# A nanobody against a charged helical surface

How does a small protein grip a surface where acidic and basic side chains sit side by side? Burying a charge costs it its water, so a binder must offer polar partners while still fitting closely. The target here is a carrier domain-containing protein from Actinomycetes, and the binder is a nanobody.

Target sequence: MSENDRVLVDALTDLVRRTAYQICGEQPGVPQPEQLSDLDSFSVVQVLLELEKSTELMLLEELGSFRGSTFEELAENIVEIARDRNATPELAGRVRDLASSDQAPSA

Starting nanobody: QVQLVESGGGLVQAGGSLRLSCAASGFIGGISVMYWYRQAPGKEREWVAAISTRTGSTEYADSVKGRFTISRDNAKNTVYLQMNSLKPEDTAVYYCYVFFDGDYWGQGTQVTVSA

Predicted starting complex, target first:
């Protein structure tokens, strides 16, 4: 895996984790997950749908056979999908754009 | 309590160098990537550099590649931005940033590069 892909995988790991936290946090009585496999199948689908919006990749279609348990494992698969489509530069840019949204730093 | 604290900014002549630091504390479970952004007066904030805290792998914006180096201190949960060959257009407030369970920004450190 190239050096550029490693930063992207790690950035996507953070995005996957954040998305899982948000999806679980919206559900009464659902604890904050420590890894992806802590989520029930409904929550996993919601995480993937939200990630499709962020990444513009067809994750539900492409990850139907995904069997990993960690946020990093999912991130690695997302990067591989982007690589197969020669879209890793665009994905990296989109992830950075999410981090640089037009919010002012707190005072 | 999560915190990011930048330091090392200042006034420097074009062609000079500065080294910024960002110390992170309170991030339980680990941060995968730490970032530097900058914002010049009247402009949108822009990404400058990123480093994987796990592997040390780095990426840079095209405008700083070859002049800036991001690095980390394994023991101190701290990242650095070594800025060489500074230009007046590098003048900005520099922020460190972590994308964790939310958006976390430091307070910023001013870098001013005079002609």
């Amino acid at each position: 895996m190239s050096e550029n892909d490693r930063v992207l995988v790690d950035a996507l790991t953070d995005l996957v984790r954040r998305t899982a936290y948000q999806i679980c946090g919206e559900q009464p009585g659902v604890p904050q997950p420590e890894q992806l496999s802590d989520l029930d199948s409904f929550s996993v689908v919601q995480v993937l749908l939200e990630l499709e919006k962020s990444t513009e990749l067809m994750l539900l279609e492409e990850l139907g056979s995904f069997r990993g348990s960690t946020f990093e494992e999912l991130a690695e698969n997302i990067v591989e999908i982007a690589r197969d489509r020669n879209a890793t530069p665009e994905l990296a840019g989109r992830v950075r754009d999410l981090a640089s949204s037009d919010q002012a730093p707190s005072a | 309590q999560v915190q990011l604290v930048e330091s090392g900014g200042g006034l420097v002549q074009a062609g000079g160098s500065l080294r910024l630091s960002c110390a992170a504390s309170g991030f339980i479970g680990g941060i995968s990537v730490m970032y530097w952004y900058r914002q010049a007066p009247g402009k949108e904030r822009e990404w400058v550099a990123a480093i994987s805290t796990r592997t040390g792998s780095t990426e840079y914006a095209d405008s700083v590649k070859g002049r800036f180096t991001i690095s980390r201190d394994n023991a101190k949960n701290t990242v650095y931005l070594q800025m060489n060959s500074l230009k007046p257009e590098d003048t900005a407030v520099y922020y460190c940033y972590v994308f964790f369970d939310g958006d976390y920004w430091g307070q910023g450190t001013q870098v001013t590069v005079s002609a």

All structures and binding outcomes here come from computation, not measurement. Numbering runs sequentially along each chain, not by an antibody scheme. Substitutions are always in the binder, and each round is compared with the baseline, the best design so far.

## The CDR loops along the target's first helix

Problem 1: CDR2 takes S to H at position 52 and S to Y at position 57. S52 hydrogen-bonds to target D10, while S57 grazes target E3, R6 and V7. Is this variant predicted to bind more strongly?

Solution: No, far more weakly. No reliable pose emerges, perhaps because the rings crowd a space suited to serines.

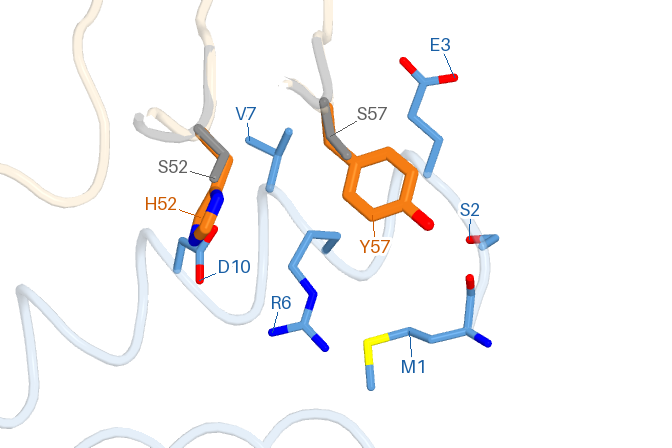
S to H at 52 and S to Y at 57, overlaid on the earlier pose near target E3, R6, V7 and D10, with old side chains gray, new ones orange and target residues blue. In every panel, a dashed line is a polar contact in that particular model; the description keeps to bonds found in a majority of the models.

Problem 2: Identify the predicted impact of R to N at position 54 (CDR2) with F to Y at position 99 (CDR3). R54 forms salt bridges with target D10 and E72 but lies near the like-charged R6. F99 rests against target D14, L15 and R18.

Solution: Predicted strength is about unchanged, and the baseline stays. Y99 keeps the same neighbors, while N54 only brushes D10. Relief from repulsion may offset the lost salt bridges.

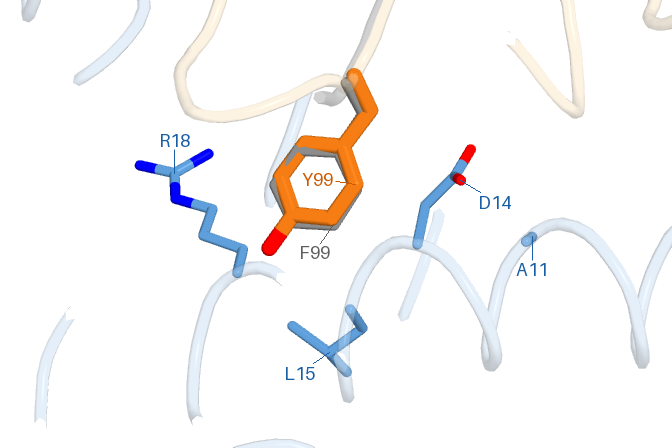
F to Y at 99, beside target D14, L15 and R18.

Problem 3: S32 in CDR1 touches target D10 and hydrogen-bonds to D14. With S to I at position 32 and S to M at position 52, the other D10 partner, would modelled binding remain the same?

Solution: No, it would fall sharply, leaving no dependable pose. Both substitutions remove hydroxyls, probably depriving the target's aspartates of partners.

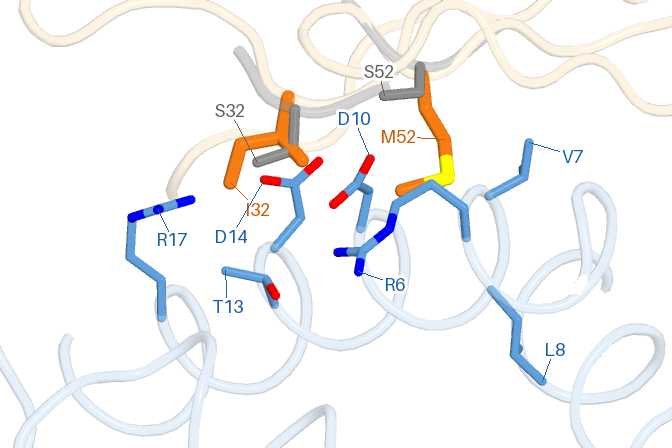
S to I at 32 and S to M at 52, overlaid on the earlier pose near target D10 and D14.

Problem 4: CDR3 takes F to Y at position 100 and D to F at position 103. F100 leans on target R17, and D103 forms a salt bridge with target R18. Is stronger binding expected?

Solution: No, much weaker binding, with no settled pose. Phenylalanine cannot form that salt bridge, a plausible cause.

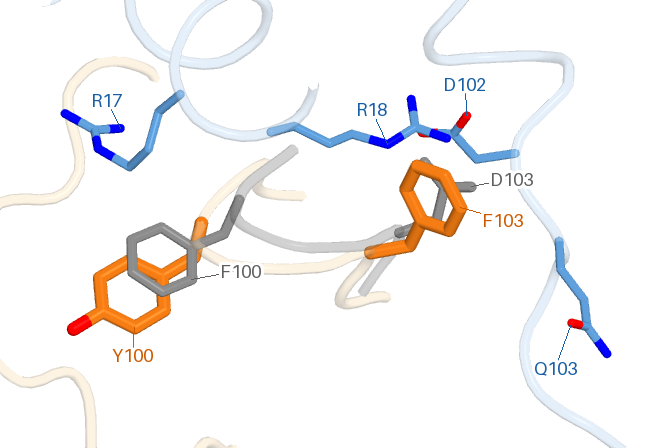
F to Y at 100 and D to F at 103, near target R17 and R18.

Problem 5: V33 in CDR1 sits against target D10 and A11, its backbone bonded to D14. What is the computed effect of V to I at position 33 with S to V at position 52, the hydroxyl facing D10?

Solution: Binding drops steeply, and the model finds no convincing pose. The missing hydroxyl is again a suspect, though isoleucine may also be too large.

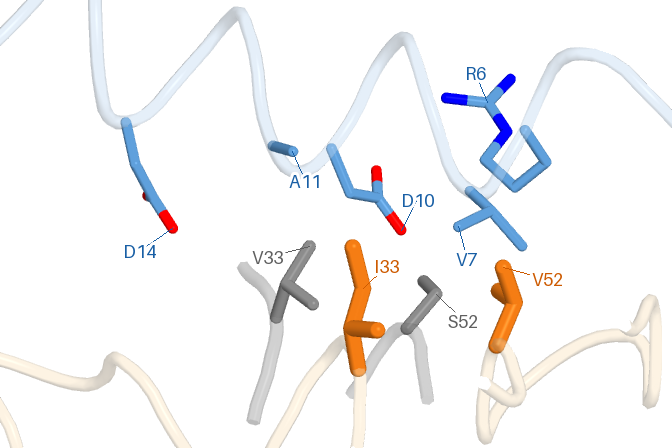
V to I at 33 and S to V at 52, near target D10, A11 and D14.

## The edges of the site and the CDR3 contacts

Problem 6: I31 in CDR1 has no steady target contact, and Y97 in CDR3 lies against target A99. With I to V at position 31 and Y to M at position 97, would predicted binding hold level?

Solution: No, it would rise greatly, and this becomes the baseline. V31 skims target D14 and R17, and M97 only brushes A99. Binder F99 trades target L15 for A99, so the slimmer side chains may let the loops settle differently.

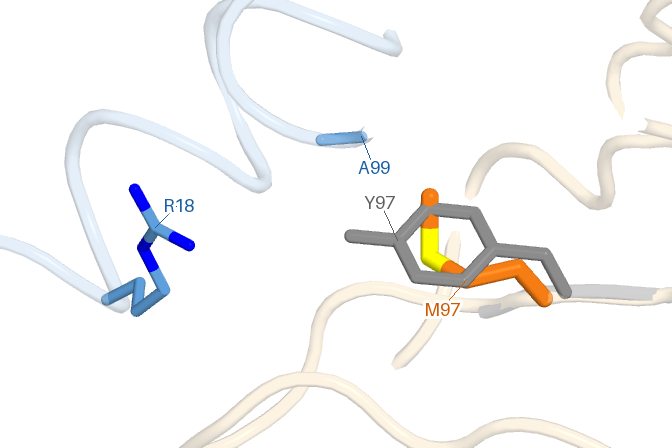
Y to M at 97, near target R18 and A99.

Problem 7: The substitutions are S to N at position 52 and F to V at position 100. S52 still bonds to target D10, and F100 grazes target R17, R18 and Y21. Does predicted binding strengthen?

Solution: No, it weakens greatly, with no reliable pose. Asparagine can donate hydrogen bonds but may reach too far, and losing the ring could also matter.

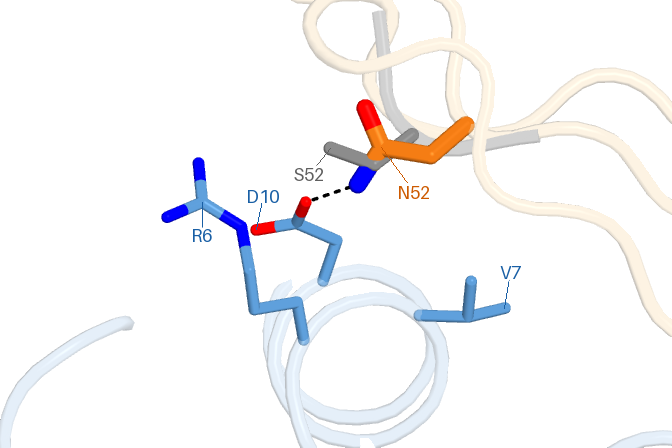
S to N at 52, beside target R6, V7 and D10.

Problem 8: Identify the modelled impact of A to Y at position 50, S to I at position 57 and F to E at position 99. In CDR2, A50 grazes target V7 and S57 touches R6. F99 contacts target D14, R18 and A99, with a backbone bond to R17.

Solution: Binding decreases sharply, and no pose is dependable. Added CDR2 bulk or a carboxylate beside D14 could be responsible.

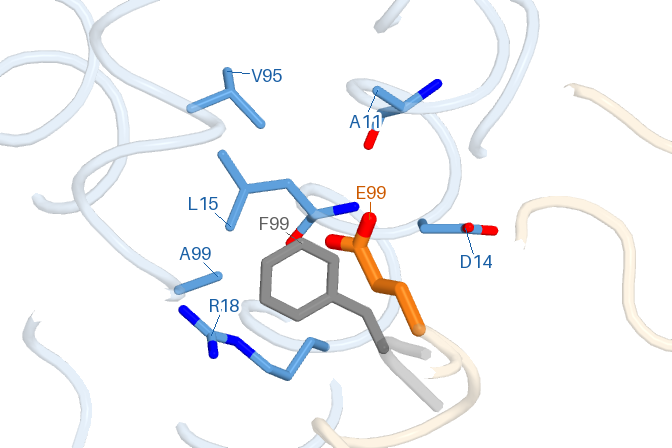
F to E at 99, overlaid on the earlier pose near target D14, R18 and A99.

Problem 9: Consider V to Y at position 31, T to D at position 55 and F to Y at position 100. V31 skims target D14 and R17, T55 in CDR2 touches target R6, and F100 grazes target R17, R18 and Y21. Would predicted binding stay the same?

Solution: No, it would increase, and all three are carried forward. The tyrosines make only light contact, and D55 touches R6 but nears the like-charged D10. These contacts do not clearly explain the gain.

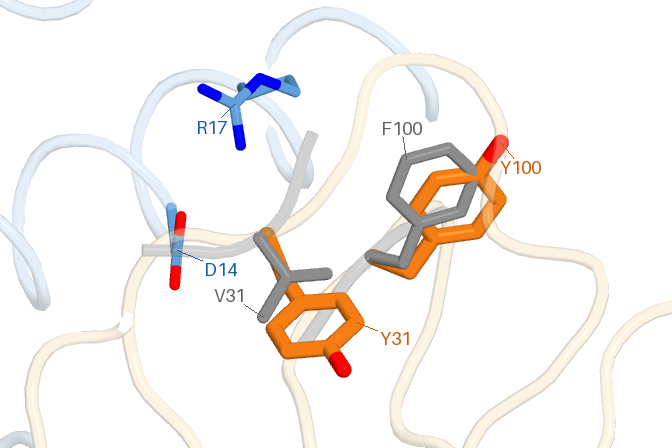
V to Y at 31 and F to Y at 100, near target D14 and R17.

Problem 10: Y31 lightly touches target D14 and R17, and M97 now rests on target A99. Do Y to I at position 31 and M to Y at position 97 give a stronger predicted binder?

Solution: No, a weaker one. I31 grazes only D14, Y97 keeps the A99 contact, and binder F99 regains target L15. This echoes round 6, suggesting that the starting pair fits less well.

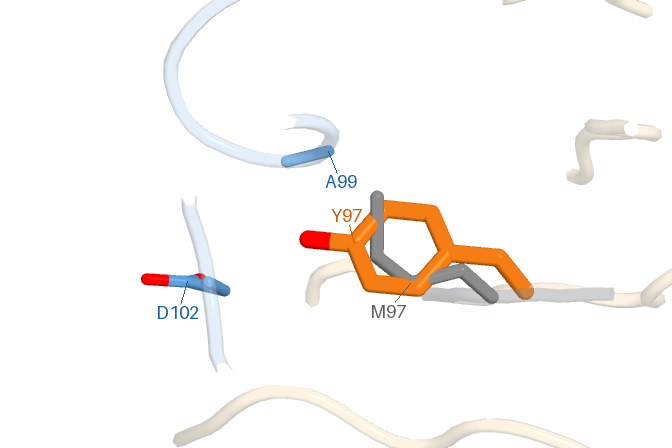
M to Y at 97, near target A99 and D102.

Problem 11: What is the expected effect of G to E at position 30 (CDR1), Y to H at position 100 and G to D at position 102 (CDR3)? G30's backbone bonds to target R17. Y100 skims target R18 and Y21, and G102 skims target R18 and Q22.

Solution: Binding decreases. E30 and H100 keep the old contacts, but the binder's new D102 approaches the target's own D102, so repulsion may contribute.

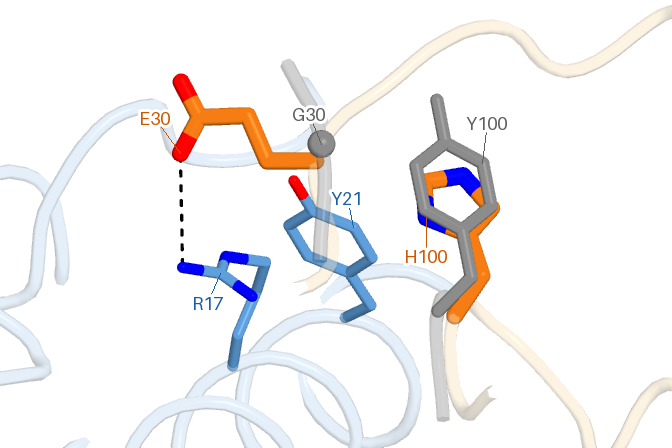
G to E at 30 and Y to H at 100, near target R17 and Y21.

## Around the target's arginines and aspartates

Problem 12: D55 and S57 both touch target R6, with D55 also near target D10. After D to V at position 55 and S to A at position 57, would computed binding remain the same?

Solution: Yes, roughly, so the baseline stands. Both new residues still touch R6, suggesting that this contact needs no polar group.

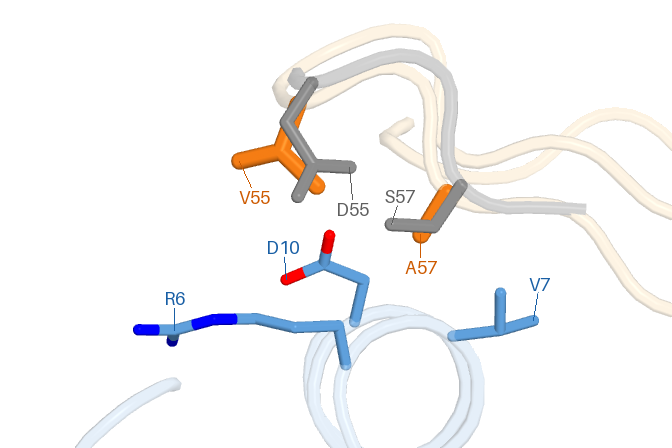
D to V at 55 and S to A at 57, near target R6, V7 and D10.

Problem 13: Next come S to K at position 52 and D to M at position 103. S52 bonds to target D10, and D103 pairs with target R18 while lying near target D102. Is the variant predicted to be stronger?

Solution: No, far weaker, without a credible pose. Lysine complements D10 in charge but is probably too long, and methionine gives up the salt bridge.

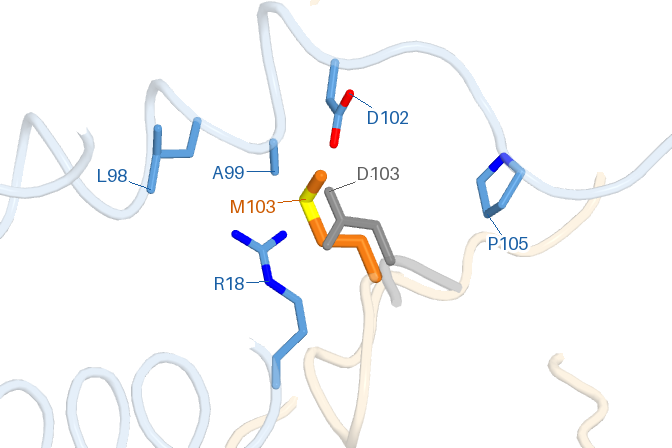
D to M at 103, overlaid on the earlier pose near target R18 and D102.

Problem 14: Identify the predicted impact of Y to V at position 31 with F to I at position 99. Y31 brushes target D14 and R17, while F99 lies against target R18, V95 and A99.

Solution: Binding increases, giving a new baseline. V31 remains a light contact, while I99 meets D14 and R18 and bonds through its backbone to R17. Binder Y100 now rests on target Y21, so the smaller residues may seat CDR3 more closely.

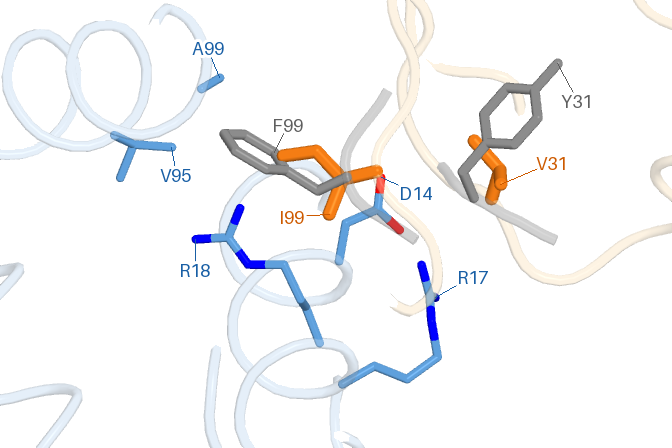
Y to V at 31 and F to I at 99, near target D14, R17 and R18.

Problem 15: I99 touches target D14 and R18 and bonds to R17, and Y100 covers target R17 and Y21. With I to F at position 99 and Y to T at position 100, would modelled binding be unchanged?

Solution: No, it would decrease greatly. F99 adds target L15 and A99 but loses the backbone bond, and T100 merely grazes D14 and R18. Leaving R17 and Y21 without the ring is a likely cost.

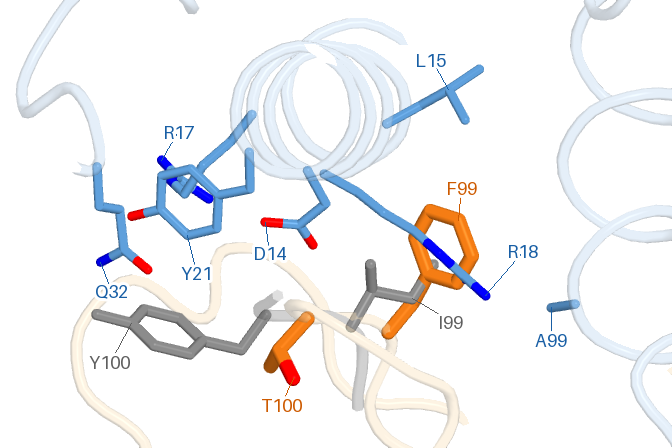
I to F at 99 and Y to T at 100, near target D14, R17, R18 and Y21.

Problem 16: V33 lies against target D10 and A11, and S57 against target R6. Do V to T at position 33 and S to R at position 57 strengthen predicted binding?

Solution: No, they weaken it greatly. Yet T33 hydrogen-bonds to the backbone of D10 and A11, and R57 forms a salt bridge with target E3. The contacts leave the drop unexplained, though placing R57 against R6 may be costly.

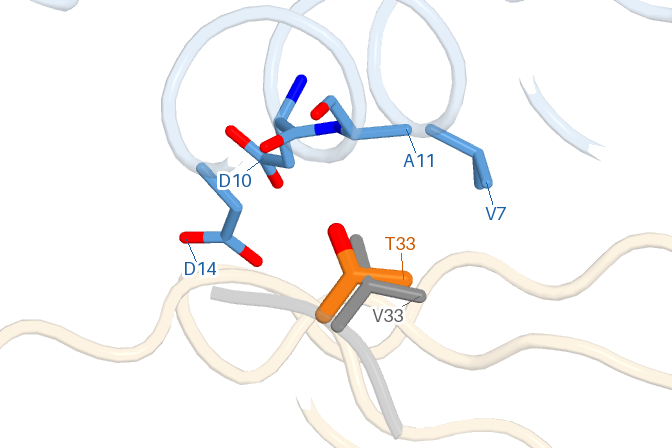
V to T at 33, beside target D10, A11 and D14.

Problem 17: V33's backbone bonds to target D14, and G102 grazes target R18. What is the computed effect of V to P at position 33 with G to S at position 102?

Solution: Binding falls sharply. S102 still grazes R18, and P33 touches target V7, D10 and A11, but proline has no amide hydrogen to offer D14. Binder G30 and S32 also lose their backbone bonds, suggesting that CDR1 is displaced.

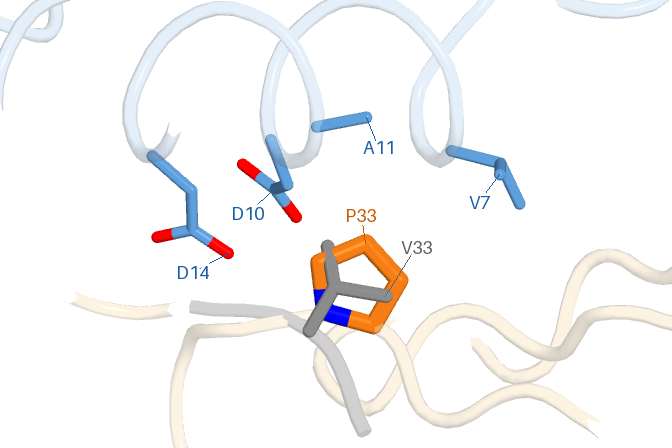
V to P at 33, beside target V7, D10, A11 and D14.

## The whole interface

The best design comes from round 14 and is predicted to bind far better than the start, with a confidently modelled interface. It carries I to V at position 31, T to D at 55, Y to M at 97, F to I at 99 and F to Y at 100.

Final nanobody: QVQLVESGGGLVQAGGSLRLSCAASGFIGGVSVMYWYRQAPGKEREWVAAISTRDGSTEYADSVKGRFTISRDNAKNTVYLQMNSLKPEDTAVYYCMVIYDGDYWGQGTQVTVSA

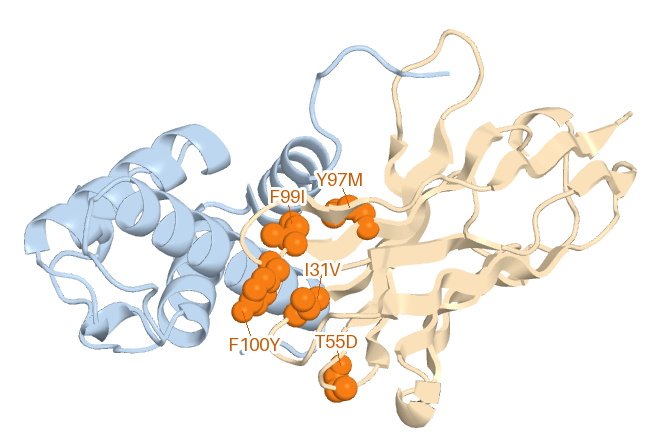
The final complex, with the target pale blue, the binder pale orange and side chains that differ from the start as orange spheres.

What does this target want? No substitution is tested alone, so each preference is an inference. The predictions favor small hydrogen-bond donors facing the target's aspartates: binder S52 for D10, and S32 and the backbone of V33 for D14. They favor nonpolar, ring-free M97 and I99 in CDR3, an aromatic residue at 100 against target R17 and Y21, and an acid at 103 for target R18. Framework Y37, W47 and W105, never varied, cover the target's R96, A99 and S100.

Binder positions 54 and 55 appear more tolerant. The predictions argue against replacing S52, V33 or D103, putting bulk at 57, or adding an acid near the target's own.